The target is an Imm33 domain-containing immunity protein from Actinomycetes, possibly a single domain of the full protein. The site in question is a largely nonpolar surface where helices meet a loop near the N-terminus.

Target sequence: MDYPICIENAGTCLVTSSVLGREARVQFMVREPSAAPGDTGWRFMSQIDTDETLQDPSAWHVVDYNLACALEPALIGIWSFEVGSDLQLVDVDGRPQIWDTPSGQEISYETSICRPRRPPESSRDSPDRCQIGSSTSSASG

Starting design, a 74-residue minibinder: QLTAAEVILEAFRSNPKVPDIFDRFLAAVRRLVAGDESAREEARRLYEEAEERLGVKLMSFEEFLEQMREYYAQ

Modelled complex:
């Protein structure tokens, strides 16, 4: 798997088969607590993934975050977002933008709020993400 | 296919906080690649500012520029 290294020591993430195979573009990006050493907690899914896909452990793949960035460059800009982030990639007037799913608002890195209803600590992050579960065997390599 | 510099450029273009400096950055990079060394300081500063705004540690500006020179050379 040949891919450029854009972020030093980026860590790994999970992507669905539809994303990895370039069948559809990344549309949903959620960050969950790390499941293994080196795992960023990022999980990337496309609009064609179904609940059945997301529940199937074989549909998820551990990849270097840089590989995900080669598939979708916008992912460089979210690497540092906190655990509990629940985001979508949305085209607005022909420009891909990152939006906060719970609030429906575009993310701004310098304005006050850039994360959804993040609890004071991450122990309760799951309630703020309801549309796409993390799934499965988070095996990290 | 895509080089790291190309992925980084697209990331800058797509990020809402960086588009306000992206046009200046791209213009400075194009001047620098075309041989205008006076654009180097501005290009580096904008690259480092974009890197800071994104909260990531990217490839060095020197490596980025080397790839951009190869890109424009074919």
């Amino acid at each position: 798997m040949d891919y450029p290294i854009c972020i030093e020591n980026a860590g790994t993430c999970l992507v669905t088969s539809s994303v990895l195979g370039r069948e559809a573009r990344v549309q949903f990006m959620v960050r969950e607590p790390s499941a293994a050493p080196g795992d960023t907690g990022w999980r990337f899914m496309s609009q064609i993934d179904t609940d059945e896909t997301l529940q199937d452990p074989s549909a998820w793949h551990v990849v270097d975050y840089n590989l995900a960035c080669a598939l979708e460059p916008a992912l460089i800009g979210i690497w540092s977002f906190e655990v509990g982030s629940d985001l979508q990639l949305v085209d607005v007037d022909g420009r891909p933008q990152i939006w906060d799913t719970p609030s429906g608002q575009e993310i701004s890195y310098e304005t006050s709020i850039c994360r959804p209803r993040r609890p004071p600590e991450s122990s309760r992050d799951s309630p703020d993400r309801c549309q796409i579960g993390s799934s499965t065997s988070s095996a990290s390599g | 296919q895509l080089t790291a510099a190309e992925v980084i450029l697209e990331a800058f273009r797509s990020n809402p906080k960086v588009p306000d400096i992206f046009d200046r950055f791209l213009a400075a990079v194009r001047r620098l690649v075309a041989g205008d060394e006076s654009a180097r300081e501005e290009a580096r500063r904008l690259y480092e500012e974009a890197e800071e705004r994104l909260g990531v540690k990217l490839m060095s500006f020197e490596e980025f520029l080397e790839q951009m020179r190869e890109y424009y050379a074919q």

The binder's first helix lies across target Cys6, Cys69, Pro73 and Ile76, and the loop after its third helix runs beside target Cys6 to Glu8. All structures here are computed, and every change in binding is a structure prediction model's judgment of the interface, not a measurement. Each variant is built on and compared with the reference, the best design so far. Mutations always refer to the binder.

## Variant 1: E10R

Model output for E10R: impaired binding to the target. Binder Glu10, in helix 1, rests against target Pro73, and arginine does the same. The contacts therefore don't explain the loss, though the positive charge or extra length may be responsible. The starting design remains the reference.

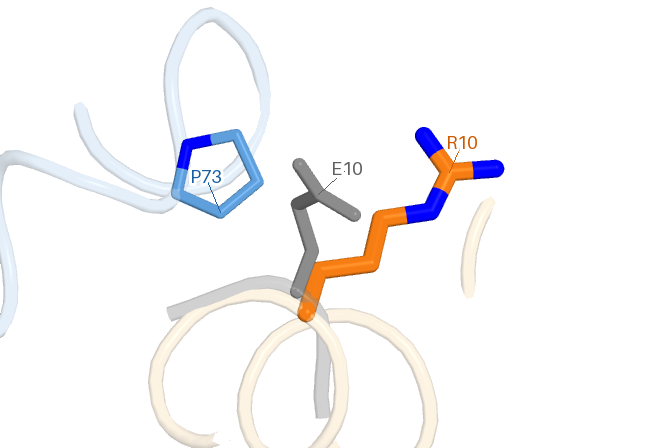
E10R beside target Pro73, with the old side chain in gray, the new one in orange and target residues in blue. Dashes in these pictures mark polar contacts in a single prediction; the text counts only contacts that most of the models share.

## Variant 2: E10Q

The way I see it, E10Q is a predicted non-event for binding. Glutamine keeps glutamate's shape and its contact with target Pro73 while dropping the charge. A negative charge thus seems unnecessary here, as one might expect beside a proline ring. The reference keeps Glu10.

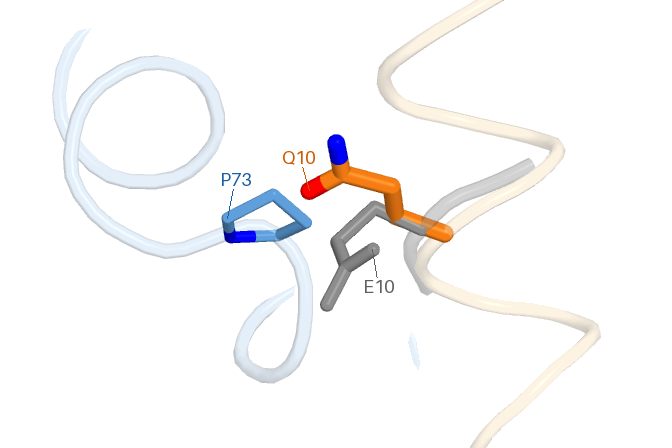
E10Q with target Pro73.

## Variant 3: E62D

E62D is expected to improve binding. Neither glutamate nor the shorter aspartate at this helix 4 position has a lasting contact with the target. Elsewhere, binder Pro19 now meets target Tyr109, so the effect may be indirect. This variant becomes the reference.

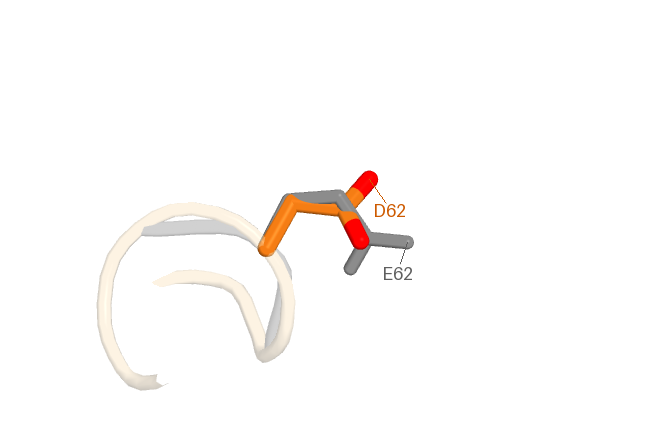
E62D, with the old binder overlaid on the new pose and no target residue near enough to draw.

## Variant 4: A4S

A4S — predicted call: much worse. Binder Ala4, early in helix 1, only grazes target Pro4, Ile5 and Cys6. Serine sits against target Pro4 and hydrogen-bonds to the backbone of target Ile5. That bond may not repay the cost of taking a hydroxyl out of water, and serine is also a poorer helix former. Ala4 stays.

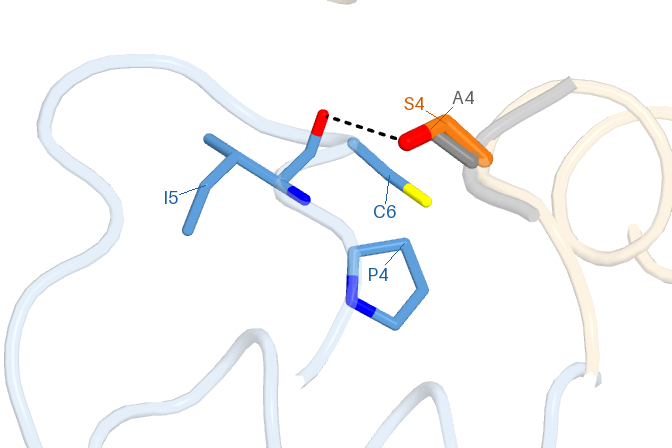
A4S with target Pro4, Ile5 and Cys6.

## Variant 5: L9I

Model output for L9I: essentially unaltered binding to the target. Although position 9 is in helix 1, neither residue engages the target, and exchanging these hydrophobic isomers appears to be tolerated. The reference is unchanged.

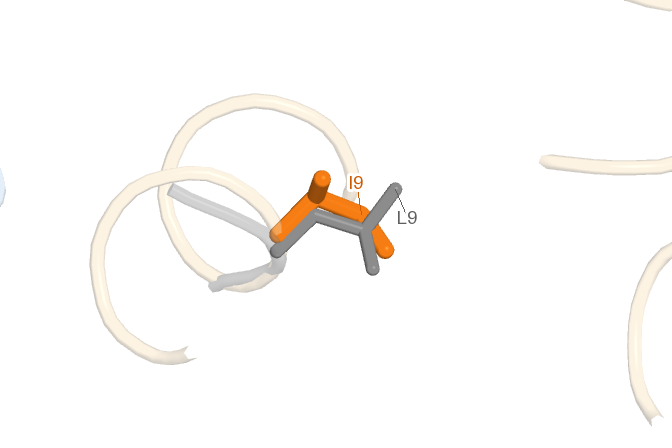
L9I, with no target residue close enough to show.

## Variant 6: L58D

As I read the prediction, L58D is a large loss for binding. Binder Leu58, in the loop after helix 3, brushes target Cys6, Ile7, Glu8 and Ile76. With aspartate, the model cannot place the binder reliably, so there are no new contacts to interpret. A negative charge plausibly clashes with these mostly nonpolar neighbors and with the acidic target Glu8. Leu58 is retained.

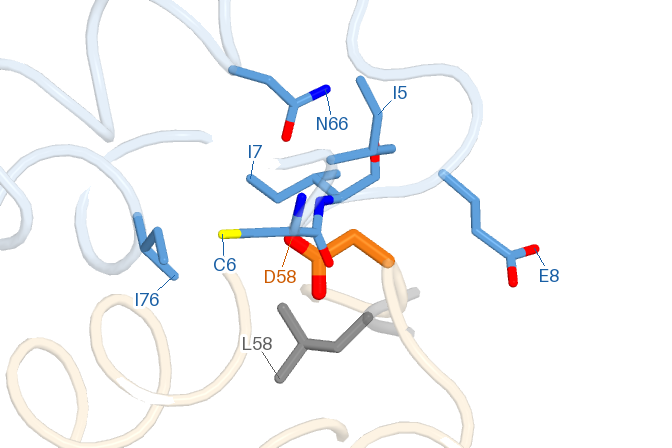
L58D, with the variant overlaid on the earlier design's pose, near target Ile5, Cys6, Ile7, Glu8, Asn66 and Ile76.

## Variant 7: V7A

V7A is expected to weaken binding. From helix 1, binder Val7 nestles against target Cys6, Cys69 and Pro73, whereas alanine reaches only Pro73. Removing valine's methyl branches probably leaves this hydrophobic patch underfilled. Val7 stays.

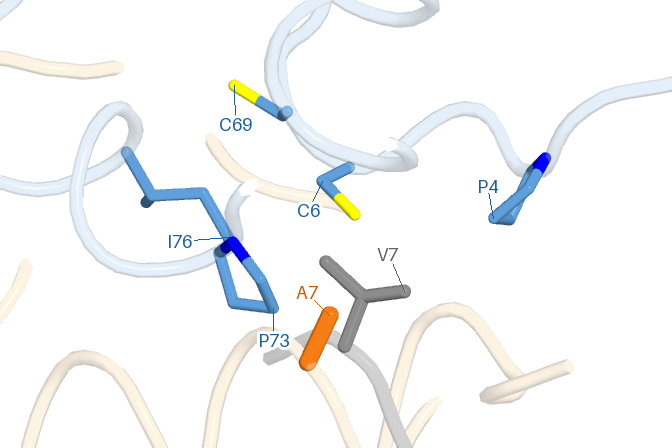
V7A with target Pro4, Cys6, Cys69, Pro73 and Ile76.

## Variant 8: R30E

R30E — predicted call: better. Position 30, in helix 2, makes no persistent target contact with either residue. Reversing the charge could affect the binder's own fold or its overall electrostatics, but the contacts offer no explanation. The new reference carries R30E along with E62D.

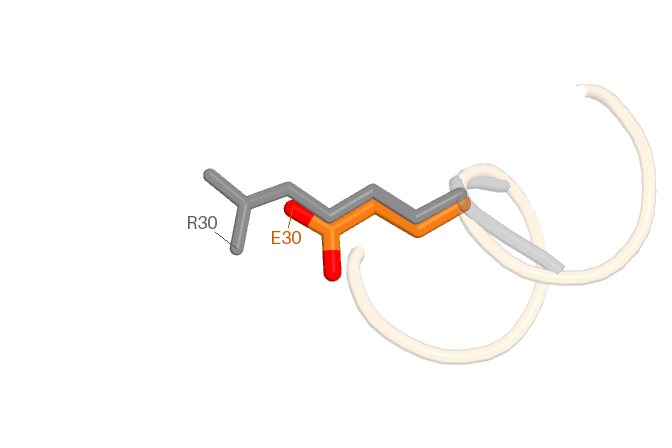
R30E, with no target residue within drawing range.

## Variant 9: S14M

Model output for S14M: impaired binding to the target. Binder Ser14, in helix 1, touches target Pro96. Methionine keeps that contact and adds target Pro73, while binder Lys17 loses a contact that the reference makes with target Phe81. The longer side chain may nudge the adjoining binder loop out of place. Ser14 is kept.

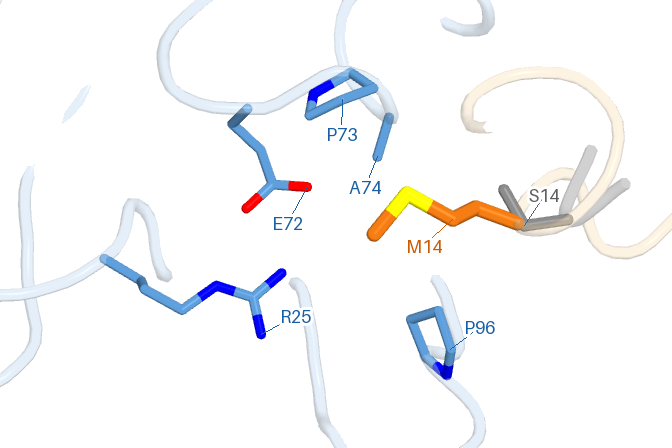
S14M with target Arg25, Glu72, Pro73, Ala74 and Pro96.

## Variant 10: R53W

The way I see it, R53W is a major predicted loss for binding. Binder Arg53, in helix 3, just skims target Tyr109. Tryptophan skims target Tyr109 and Arg115 without settling against either, and binder Lys17 again parts from target Phe81. This edge of the interface seems to offer no pocket for a large, rigid ring. Arg53 remains.

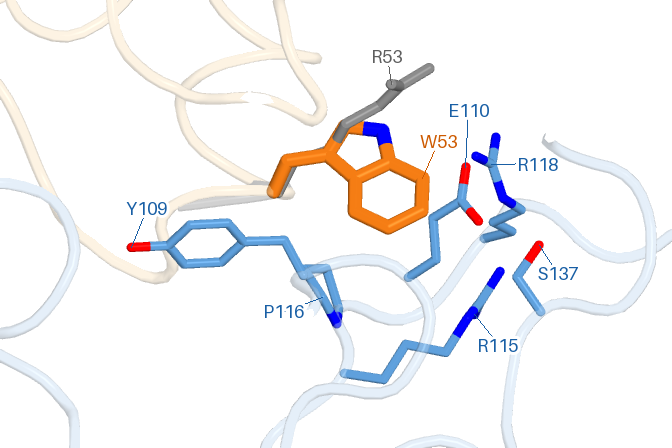
R53W, with the old binder overlaid on the new pose, near target Tyr109, Glu110, Arg115, Pro116, Arg118 and Ser137.

## Variant 11: D20P

D20P is expected to weaken binding sharply. Neither residue at this loop position holds a contact with the target, so the cause is not visible at the interface. Proline restricts the backbone and lacks an amide hydrogen, which might distort the binder loop that presents Lys17 and Pro19 to target Tyr109. Asp20 stays.

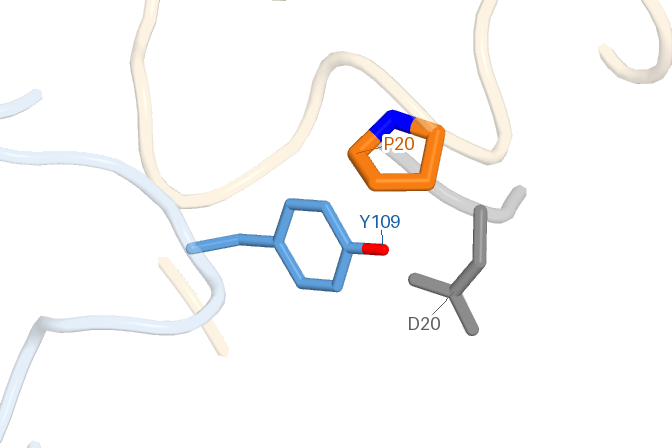
D20P with target Tyr109.

## Variant 12: I8Y

I8Y — predicted call: much worse. Binder Ile8, in helix 1, leans on target Cys6. Tyrosine keeps that contact, hydrogen-bonds to the same residue's backbone and reaches target Ile76. Binder Val7 also gains target Ile76, and binder Arg13 gains target Arg95.

However, the backbone hydrogen bonds from binder Leu54 to target Ser80 and from binder Lys57 to target Glu8 disappear, as does the contact of binder Lys17 with target Phe81. The ring may act as a wedge, making local contacts at the expense of those around it. Ile8 is retained.

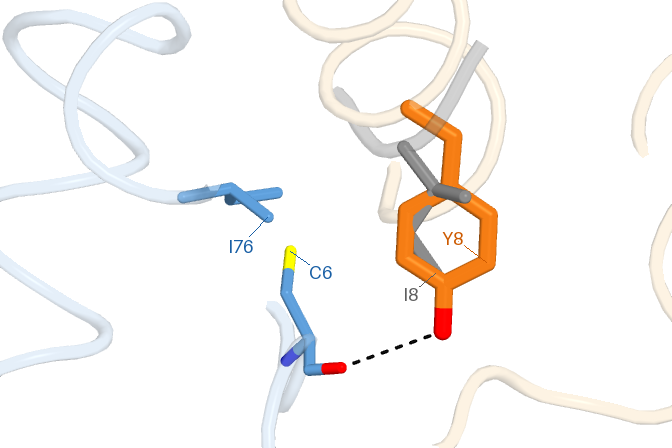
I8Y with target Cys6 and Ile76.

## Variant 13: Q1H, L2W, R13F

Model output for Q1H, L2W and R13F together: impaired binding to the target. At the binder's N-terminus, position 1 stays free of the target, while position 2 trades leucine's glancing contact with target Pro4 for tryptophan against target Pro73. In helix 1, binder Arg13 grazes target Gly94, Arg95 and Pro96, whereas phenylalanine lies against Arg95.

The binder also shifts on the target, perhaps to accommodate the new rings. No single mutation can be blamed, and none is carried forward.

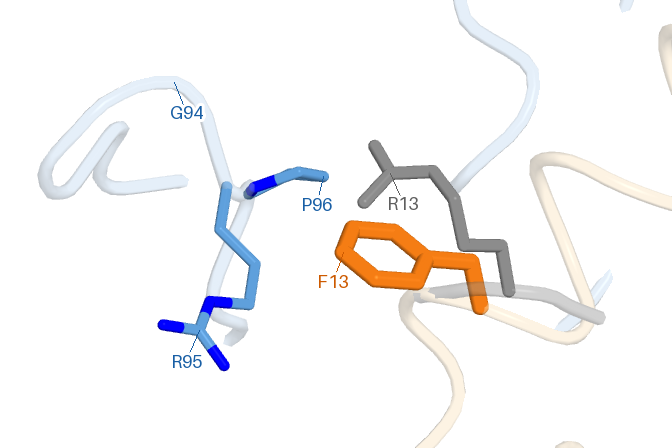
R13F with target Gly94, Arg95 and Pro96.

## Variant 14: P19A, L26V, M59I

As I read the prediction, the combination of P19A, L26V and M59I is a gain for binding. Alanine at loop position 19 gives up proline's contact with target Tyr109, and position 26, in helix 2, remains out of contact. At loop position 59, isoleucine preserves methionine's backbone hydrogen bond with target Cys6 and adds nonpolar contact with that residue.

Binder Ala4 also settles against target Cys6, and binder Pro16 moves from target Ile107 to Tyr109. Binder Lys17 loses target Phe81, and binder Val56 loses target Ile7. Closer packing around target Cys6 is a plausible reason for the gain, but no mutation is tested alone. All three enter the reference.

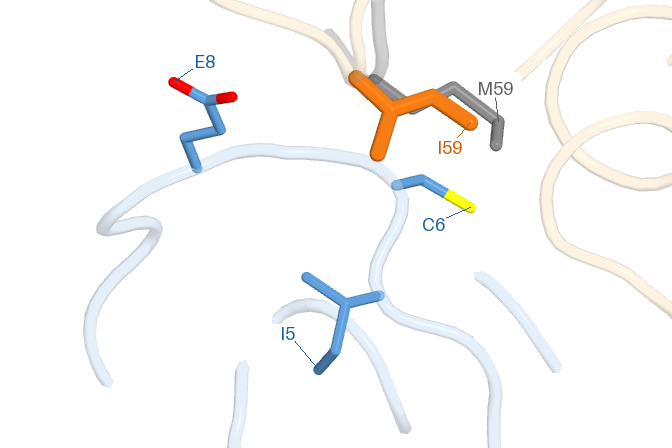
M59I with target Ile5, Cys6 and Glu8.

## Variant 15: E10D

E10D is expected to leave binding about as it is. Aspartate, though shorter than glutamate, still touches target Pro73. With glutamine also tolerated and arginine disfavored, this position seems to accept acidic or neutral polar side chains of modest size. The reference keeps Glu10.

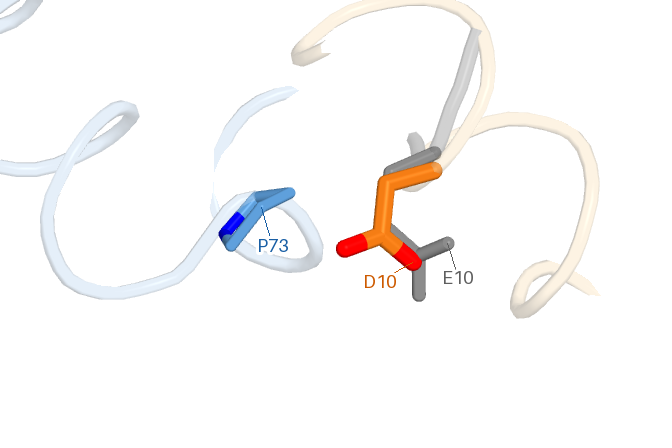
E10D with target Pro73.

## Variant 16: I8L, E10Q, L54V

I8L, E10Q and L54V — predicted call: much worse. Binder Leu8 adds target Ile76 to isoleucine's contact with target Cys6, and binder Gln10 stays on target Pro73. In helix 3, binder Val54 touches target Ile76, but the backbone hydrogen bond that Leu54 made to target Ser80 is gone. Binder Val56 regains target Ile7, while binder Ala4 loses target Cys6.

E10Q made little difference alone on an earlier reference, so suspicion falls on the other two mutations, which this variant cannot separate. The reference stands.

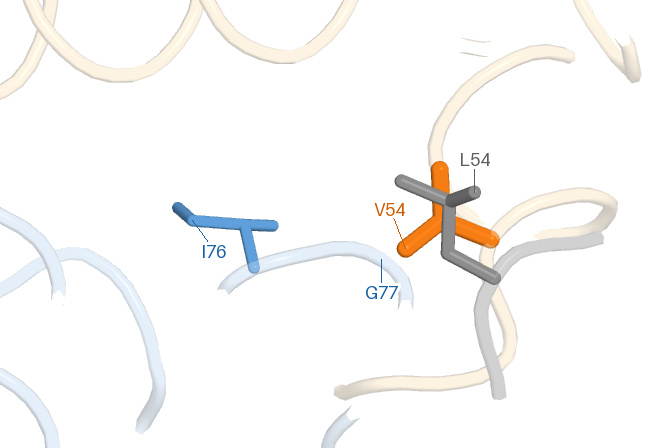
L54V with target Ile76 and Gly77.

## Variant 17: I59P

Model output for I59P: impaired binding to the target. Proline still touches target Cys6, but the backbone hydrogen bond to it is lost, consistent with proline having no amide hydrogen to donate. Binder Ala4 also loses target Cys6 and binder Pro16 loses target Tyr109, although binder Val56 picks up target Ile7. Methionine and isoleucine both support the hydrogen bond, and its loss is the likeliest cause. Ile59 stays.

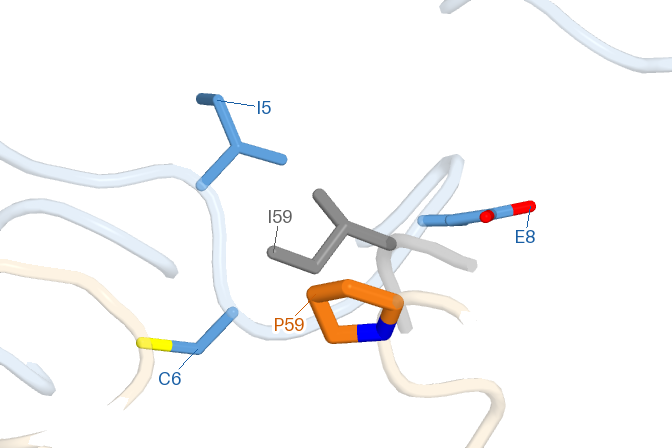
I59P with target Ile5, Cys6 and Glu8.

## Variant 18: I8L, A11W, K17E

The way I see it, combining I8L, A11W and K17E is a large predicted loss for binding. Binder position 8 still contacts target Cys6, and loop position 17 still contacts target Tyr109 despite its reversed charge. In helix 1, binder Ala11 touches only target Ile76, whereas tryptophan spreads over target Pro73, Ile76 and Gly77. Binder Val7 loses target Cys69.

The bulky ring may prop the helix away from the target, but the charge reversal or I8L, shared with variant 16, could also be responsible. None is adopted.

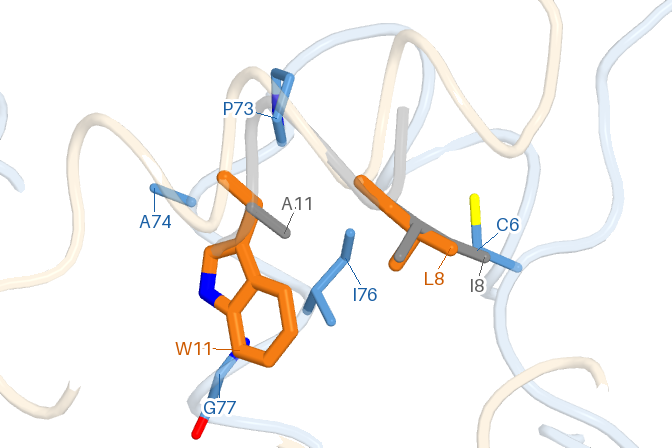
A11W and I8L with target Cys6, Pro73, Ala74, Ile76 and Gly77.

## What this target wants

The best design overall is variant 14, which carries P19A, L26V, R30E, M59I and E62D. Its predicted binding is far better than that of the starting design, and its interface is modelled with confidence.

Final sequence: QLTAAEVILEAFRSNPKVADIFDRFVAAVERLVAGDESAREEARRLYEEAEERLGVKLISFDEFLEQMREYYAQ

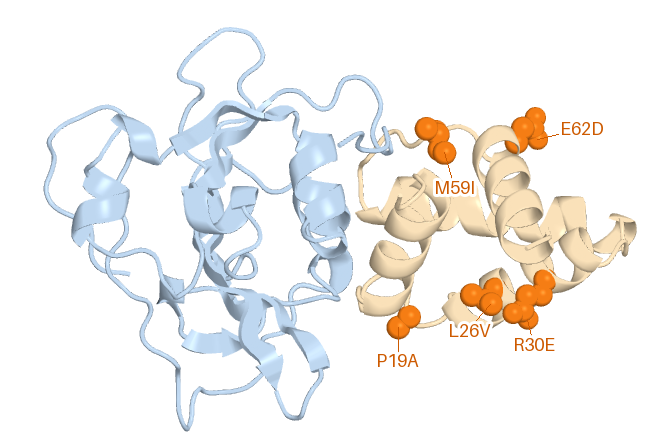
The final complex, with the target in pale blue, the binder in pale orange and side chains that differ from the start as orange spheres.

The predictions favor compact, nonpolar side chains along the binder's first helix: Ala4 and Ile8 against target Cys6, Val7 across target Cys6, Cys69 and Pro73, and Ala11 against target Ile76. Binder position 10 accepts glutamate, aspartate or glutamine, and position 14 does better with serine than methionine. Binder Pro16 and Lys17 cover target Tyr109.

They also favor preserving the backbone hydrogen bonds from binder Leu54 to target Ser80, binder Lys57 to target Glu8, and binder Ile59 to target Cys6. Hydrophobic side chains suit this stretch, with binder Val56 on target Trp79 and binder Leu58 on target Ile7. Binder Lys57 adds a salt bridge to target Glu8, while binder Glu63 sits near that same negative charge, a possible repulsion that remains untested.

In the binder, the predictions argue against aromatic rings at positions 8 and 53, proline at 20 or 59, aspartate at 58, arginine at 10, serine at 4 and trimming Val7 to alanine. Extra contacts often accompany weaker predicted binding, while Glu30 and Asp62 help from outside the interface. The favored design has a close nonpolar fit around target Cys6 and leaves the neighboring backbone hydrogen bonds intact.